Mutating a nanobody against a bacterial cupin type-2 domain-containing protein

Target sequence: MPNILRATDRPTDAPRTIKFEGGHYGADVSFFAVVSDPGKRVGLHVHPYTEIWMVQEGMVRFRAGEEIVEAEPGDIMIVEPETAHGFENIGDGVLKMMCIHDAPGITQTFLDPDDA

Starting nanobody, numbered sequentially along the chain: QVQLQESGGGLVQAGGSLRLSCAASERISSFYTFGWFRQGPGKEREFAAAILWDDDKTYYADSVKGRFTISRDNDKNTVYLQMNSLKPDDTAVYYCAADRDYIGGSVRAADLYDYWGQGTQVTVSS

In silico complex, binder last:
């Protein structure tokens, strides 16, 4: 029988962003299903693995290494291991995107102690 | 309407301890991020500590690291700031803040927090 994590089994008062660590289920990938209001941001950080972002709704300003790009629904962004990256919701509505981590657990090391 | 209310402030001698509490009018699990900020006399408001919902990952300003501990207790619906080894420079109004979103790496940015308490005074005498 497949493992099924029903949306209706999640607490109704949990945060909107979903964190899934595949190692708990024998999978080698993890993800955040991000829901973020306008102007919210995640500061620069690195992972020891590849991360893949897919924008589903809204507009995001994405930083990776020295690059700053704006991404729209359908865009896929690939971040190599140990590349500093972060994002900001630059739209006027909600941002929804999948952030897929090529590891059974999520590891983040934030780089800028003044970037809160 | 979300309300955050701090308590536990007061007068304490240098070297002493206090525990601040932040109560919320709804479940604290509905917020991804909680933070404590403080504003000393004649100073700008500054970050002290933050905690994330998903794994209780914590962040501290360098000035309080090793002395302050942020924690949460879902059963009591309360976020705490344990303050040990207090110094006169820790004298400030301490504010609890919360946000519904994950803002990791940006937890020090006060403008990202949508919900704020009214503050509790902590005074550390020499």

All structures and changes in binding described here are predicted, not measured.

The mutant Ala109→Ile/Leu112→Tyr, in CDR3, gives a large predicted loss against its parent, the starting nanobody. Tyr112 keeps leucine's contacts with target Lys40 and Arg41 and adds a hydrogen bond to Arg41, which Ile109, like alanine, only grazes. However, binder Asp111 loses its salt bridge to Arg41, and binder Gly104 its backbone bond to target Gly43. The added bulk may unsettle the loop.

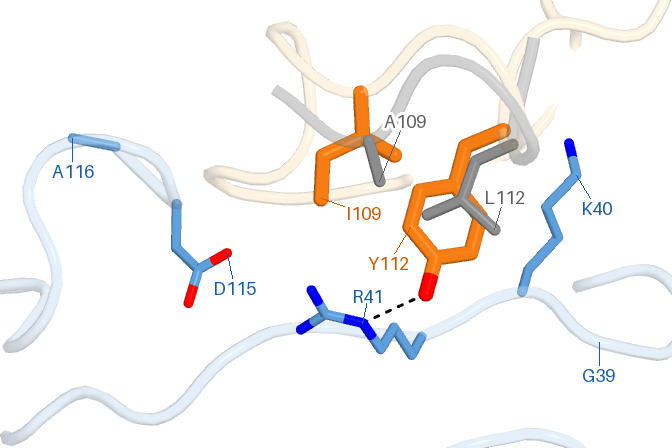
Leu112→Tyr and Ala109→Ile near target Lys40 and Arg41, with old side chains gray, new ones orange and target residues blue. These views use one predicted model apiece and draw its polar contacts as dashes; the text goes by what most predictions agree on, which may be fewer bonds.

Arg108→Asn/Asp111→Ser leaves predicted binding about unchanged. Asn108 gives up arginine's packing on target Pro113 and Asp114, and Ser111 gives up the salt bridge to target Arg41. The contacts do not explain why this costs so little. The parent is kept.

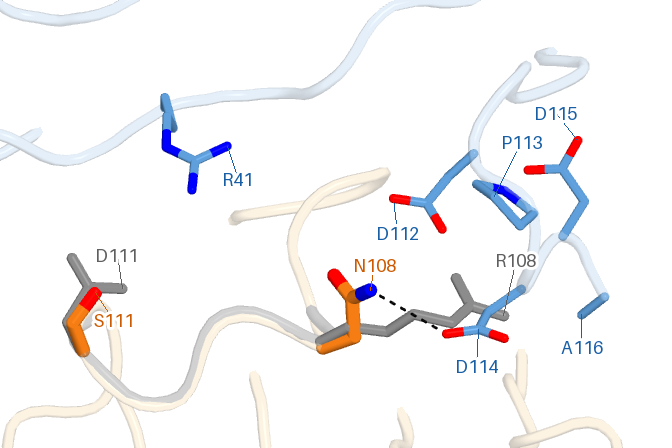
Arg108→Asn and Asp111→Ser with target Arg41, Pro113 and Asp114.

Arg27→Gly/Leu112→Arg comes out behind in the prediction. Glycine removes a CDR1 salt bridge to target Asp13. Arg112 leaves target Lys40 and Arg41 for the backbone of target Ala116, and the nanobody shifts. A positive side chain probably sits poorly beside these basic residues.

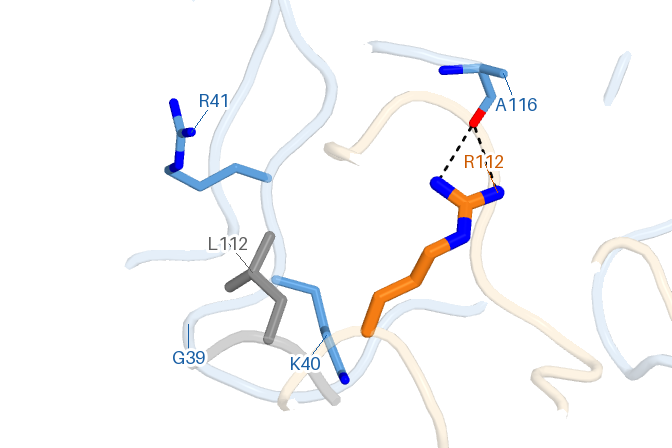
Leu112→Arg with target Lys40, Arg41 and Ala116.

Asp99→Gln/Arg108→Ser is a much poorer predicted binder. Ser108 gains hydrogen bonds to the target backbone from Pro113 to Asp115. Gln99 still lies against target Lys40 but, being neutral, cannot keep the salt bridge, and binder Gly104 loses its backbone bond. The missing charge is a plausible cause, although neither mutation is tested alone.

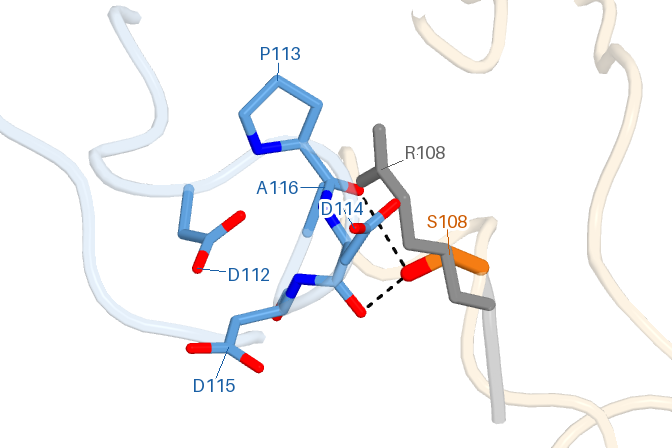
Arg108→Ser beside target Pro113, Asp114 and Asp115.

With Trp53→Leu/Leu112→Gln, the prediction stays roughly level and the parent stands. In CDR2, Leu53 loses the contact that tryptophan's ring makes with target Pro15. Gln112 keeps leucine's contacts, packs on target Lys40 as well, and uses its amide to bond to the backbone of target Gly39 and Arg41. A gain at one site may offset a loss at the other.

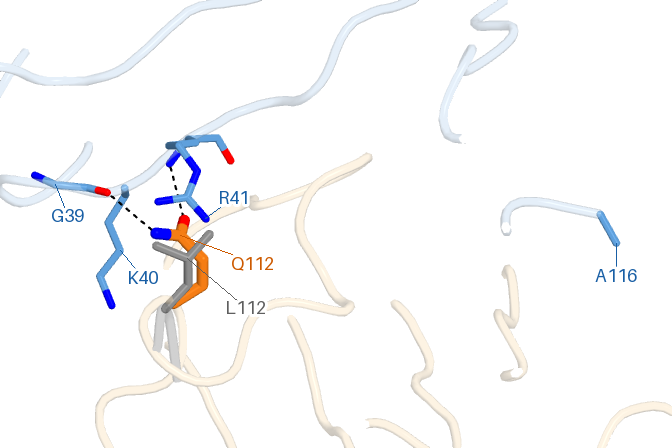
Leu112→Gln with target Gly39, Lys40 and Arg41.

Ser106→Arg/Arg108→Tyr is predicted to weaken binding. Ser106 in CDR3 hydrogen-bonds to the backbone of target Gly43. Arginine loses that bond and brings a positive charge close to target Arg41, where repulsion is likely. Tyr108 only brushes target Pro113, on which arginine packs.

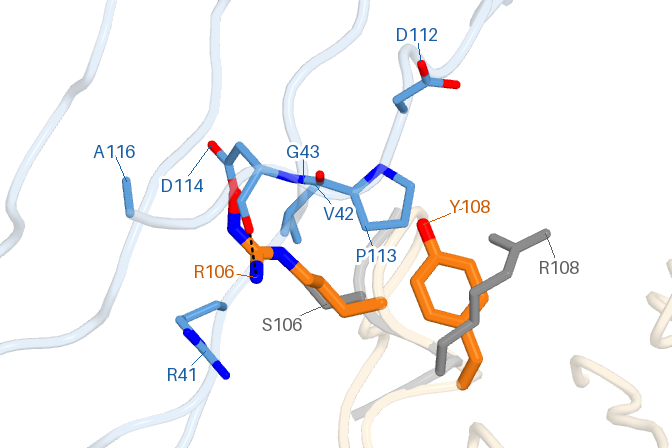
Ser106→Arg and Arg108→Tyr with target Arg41, Gly43 and Pro113.

Ser30→Asp/Ala109→Val also gives a predicted loss. Ser30 in CDR1 pairs backbone to backbone with target Asp13, whereas Asp30 scarcely meets it, perhaps because both are acidic. Val109 packs on target Arg41, but binder Arg27 and Asp111 lose their salt bridges to Asp13 and Arg41, respectively.

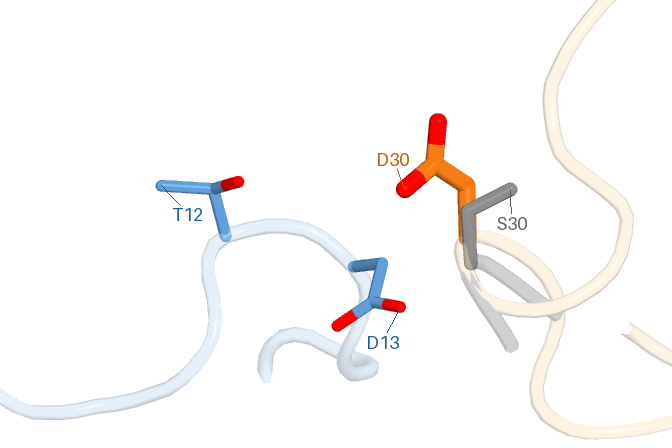
Ser30→Asp beside target Thr12 and Asp13.

Ala109→Gln/Leu112→Gln is predicted to strengthen binding and becomes the parent. Gln109 forms a hydrogen bond to target Arg41 that alanine cannot make, and Gln112 again bonds to the backbone of target Gly39 and Arg41. Binder Ile103 now packs on target Lys40, while binder Ser106 moves its hydrogen bond from Gly43 to the Arg41 backbone. Long, neutral, polar side chains seem to suit this basic stretch, though the mutations must share the credit.

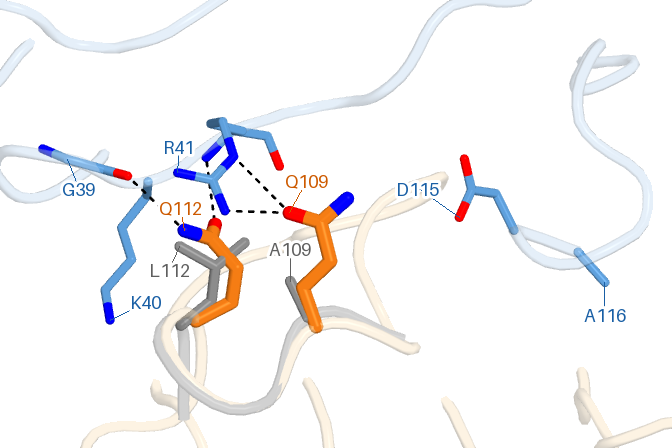
Leu112→Gln and Ala109→Gln with target Gly39, Lys40 and Arg41.

Against this new parent, Trp53→Leu/Ser106→Thr falls behind in the prediction. Thr106 preserves serine's contacts with target Arg41, but Leu53 again fails to hold target Pro15, and binder Ser29 loses its bond to the backbone of target Asp13. With Gln112 already present, there may be nothing to offset the missing tryptophan.

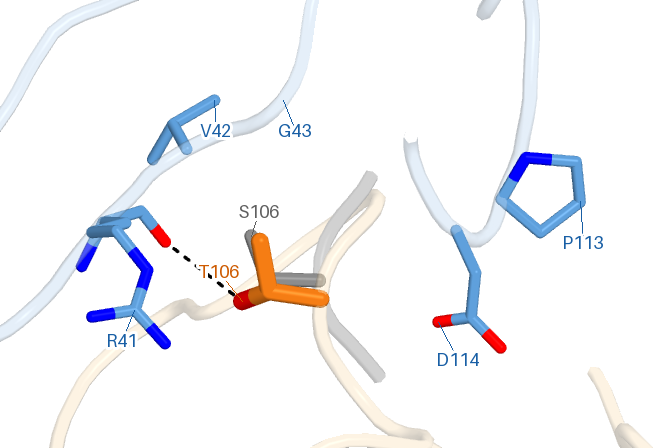
Ser106→Thr beside target Arg41, Val42 and Gly43.

Ser106→Asp/Asp111→Glu is a poorer predicted binder. Although acids might be expected to suit target Arg41, neither engages it. Asp106 leaves it for target Phe110, and the longer Glu111 loses the salt bridge as the nanobody shifts. Placement seems to matter as well as charge.

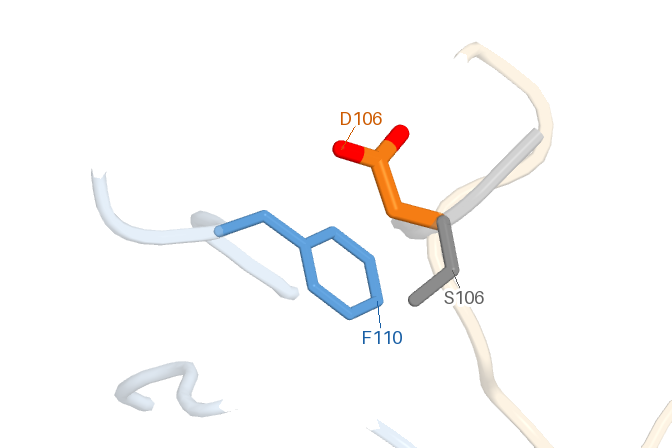
Ser106→Asp with target Phe110, the old binder laid onto the new pose.

Asp54→Asn/Tyr113→Gly brings a large predicted loss. In the parent, Asp54 of CDR2 forms a salt bridge to target Lys19, and Tyr113 of CDR3 only skims target Lys40. The mutant has no reliably modelled binding position, so its contacts cannot be read. Either the lost charge or a loop loosened by glycine could be responsible.

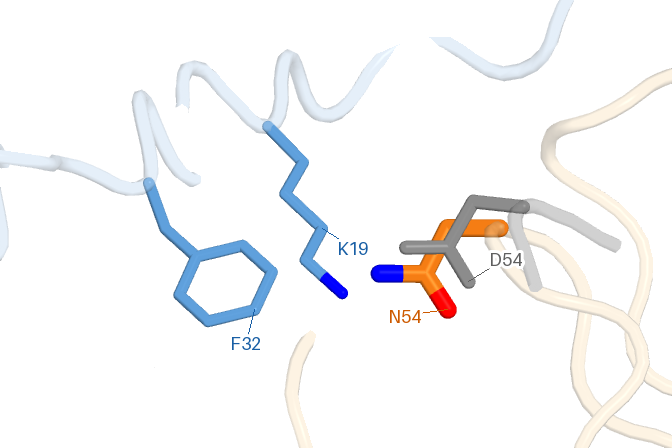
Asp54→Asn with target Lys19 and Phe32, the mutant laid onto the parent's pose.

Arg27→Tyr/Ser29→Tyr makes little predicted difference and is not carried forward. Both CDR1 positions let go of target Asp13, giving up a salt bridge and hydrogen bonds. Binder Ser30 and Arg100 gain packing on target Ala14 and Arg16, respectively, which may compensate.

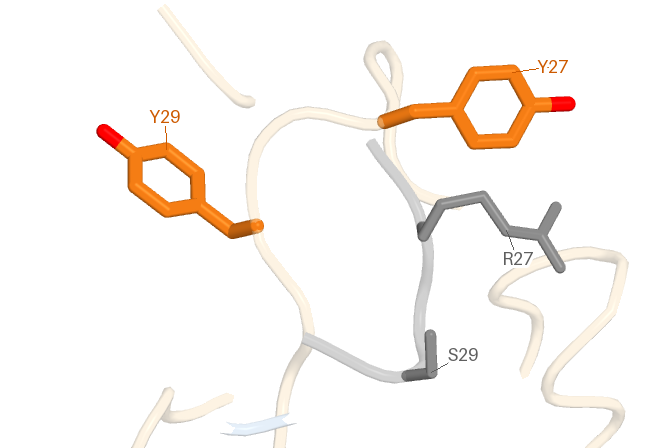
Ser29→Tyr and Arg27→Tyr, the old binder laid onto the new pose, with no target residue close enough to draw.

Tyr59→Trp/Asp101→Gln comes out far behind in the prediction. Trp59 in CDR2 exchanges target Ala116 for Phe110 and Asp115. Gln101 in CDR3 removes a like-charge contact with target Asp37, but reduces the salt bridge with target Arg16 to a hydrogen bond. Binder Ser29 and Ser30 also lose their bonds to the backbone of target Asp13. The salt bridge may be worth more than relief from the repulsion.

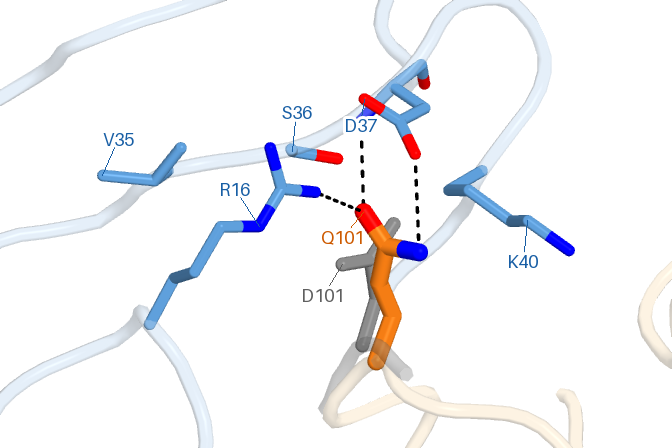
Asp101→Gln among target Arg16, Ser36, Asp37 and Lys40.

For Trp53→His/Ser106→Arg, the result is a predicted loss. His53 keeps a ring on target Pro15. Arg106 replaces serine's hydrogen bond to the backbone of target Arg41 with a like-charge contact, and binder Gln109 loses its bond to the same residue. Arginine at 106 is therefore the likelier cause.

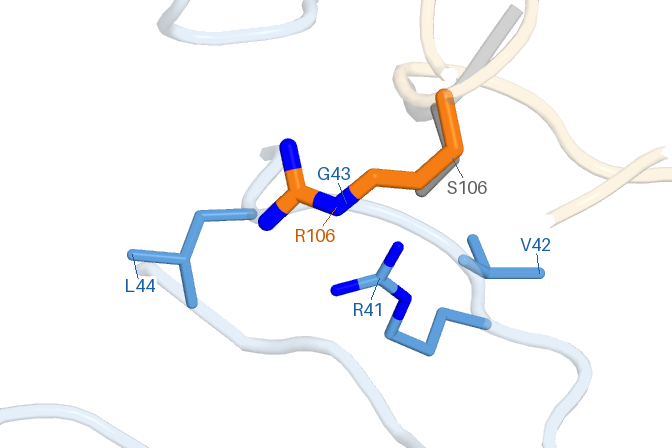
Ser106→Arg beside target Arg41 and Gly43.

Ser29→Leu/Ser106→Gly is predicted to weaken binding greatly. Leucine cannot make serine's hydrogen bonds to target Asp13, and Gly106 leaves target Arg41 for the backbone of target Asp115 and Ala116. The nanobody shifts, and binder Ser30 and Tyr32 lose contacts too. Since tyrosine at 29 is tolerated in an earlier mutant, the lost Ser29 bonds alone probably do not explain the result.

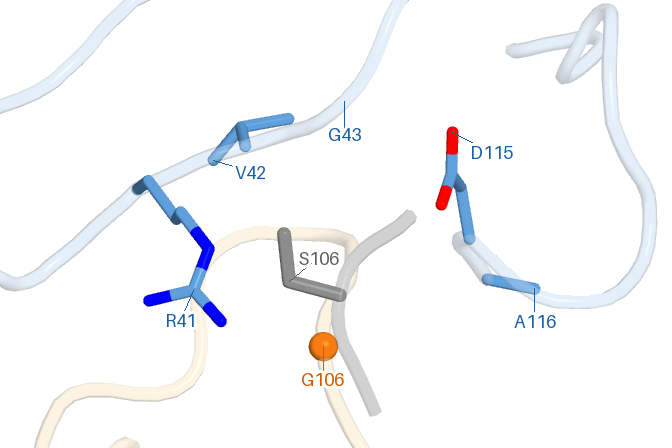
Ser106→Gly with target Arg41, Asp115 and Ala116.

Ile103→Ala/Gln109→Ser, both in CDR3, is a poorer predicted binder. Ser109 still hydrogen-bonds to target Arg41, but Ala103 loses isoleucine's packing on target Lys40. This suggests that nonpolar contact with the lysine's carbon chain is useful.

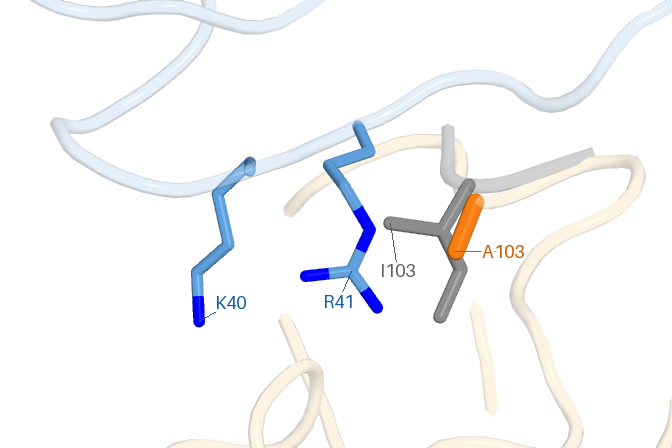
Ile103→Ala beside target Lys40 and Arg41.

Tyr59→Phe/Arg108→His gives a predicted gain and becomes the parent. Phe59, lacking tyrosine's hydroxyl, packs on target Phe110 instead of Ala116. His108 gives up arginine's bond to the backbone of target Pro113 and its packing on target Asp114, and rests on the proline instead. Binder Ser106 regains its bond to target Gly43 while keeping the one to Arg41. Ring packing may help at both mutated sites, but their effects cannot be separated.

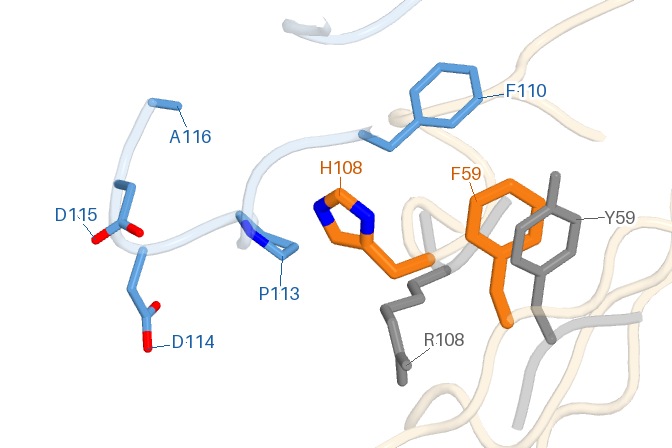
Arg108→His and Tyr59→Phe with target Phe110, Pro113 and Asp114.

The best design carries Tyr59→Phe/Arg108→His/Ala109→Gln/Leu112→Gln. It is a far better predicted binder than the starting nanobody, and its interface is modelled with confidence.

Final sequence: QVQLQESGGGLVQAGGSLRLSCAASERISSFYTFGWFRQGPGKEREFAAAILWDDDKTFYADSVKGRFTISRDNDKNTVYLQMNSLKPDDTAVYYCAADRDYIGGSVHQADQYDYWGQGTQVTVSS

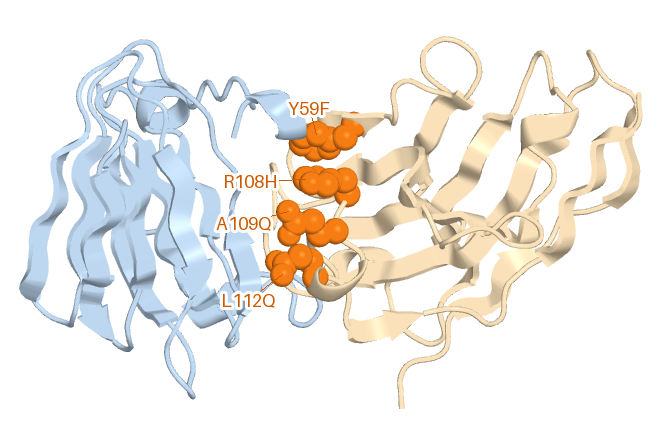
The final complex, with the target pale blue, the binder pale orange and side chains that differ from the start as orange spheres.

The predictions favor a binder whose CDR3 grips the target from Gly39 to Gly43, although paired mutations make each preference an inference. Neutral, polar glutamines at binder positions 109 and 112 supply hydrogen bonds there, Ser106 and Gly104 bond to the target backbone, and Ile103 packs on target Lys40. They also favor keeping binder Asp54, Asp99 and Asp101 opposite target Lys19, Lys40 and Arg16, respectively. Around this core, binder Trp53, Phe59 and His108 set rings against target Pro15, Phe110 and Pro113, and binder Ser30 holds target Asp13. The binder's side-chain contacts at 27, 29 and 111 appear more dispensable.

The predictions disfavor arginine at binder position 106 or 112, beside the target's basic residues, and an acid at 30, beside target Asp13. Mutants with valine or isoleucine at 109, tyrosine at 112 or glycine at 113 also fall behind, as does every mutant tried that replaces Ser106.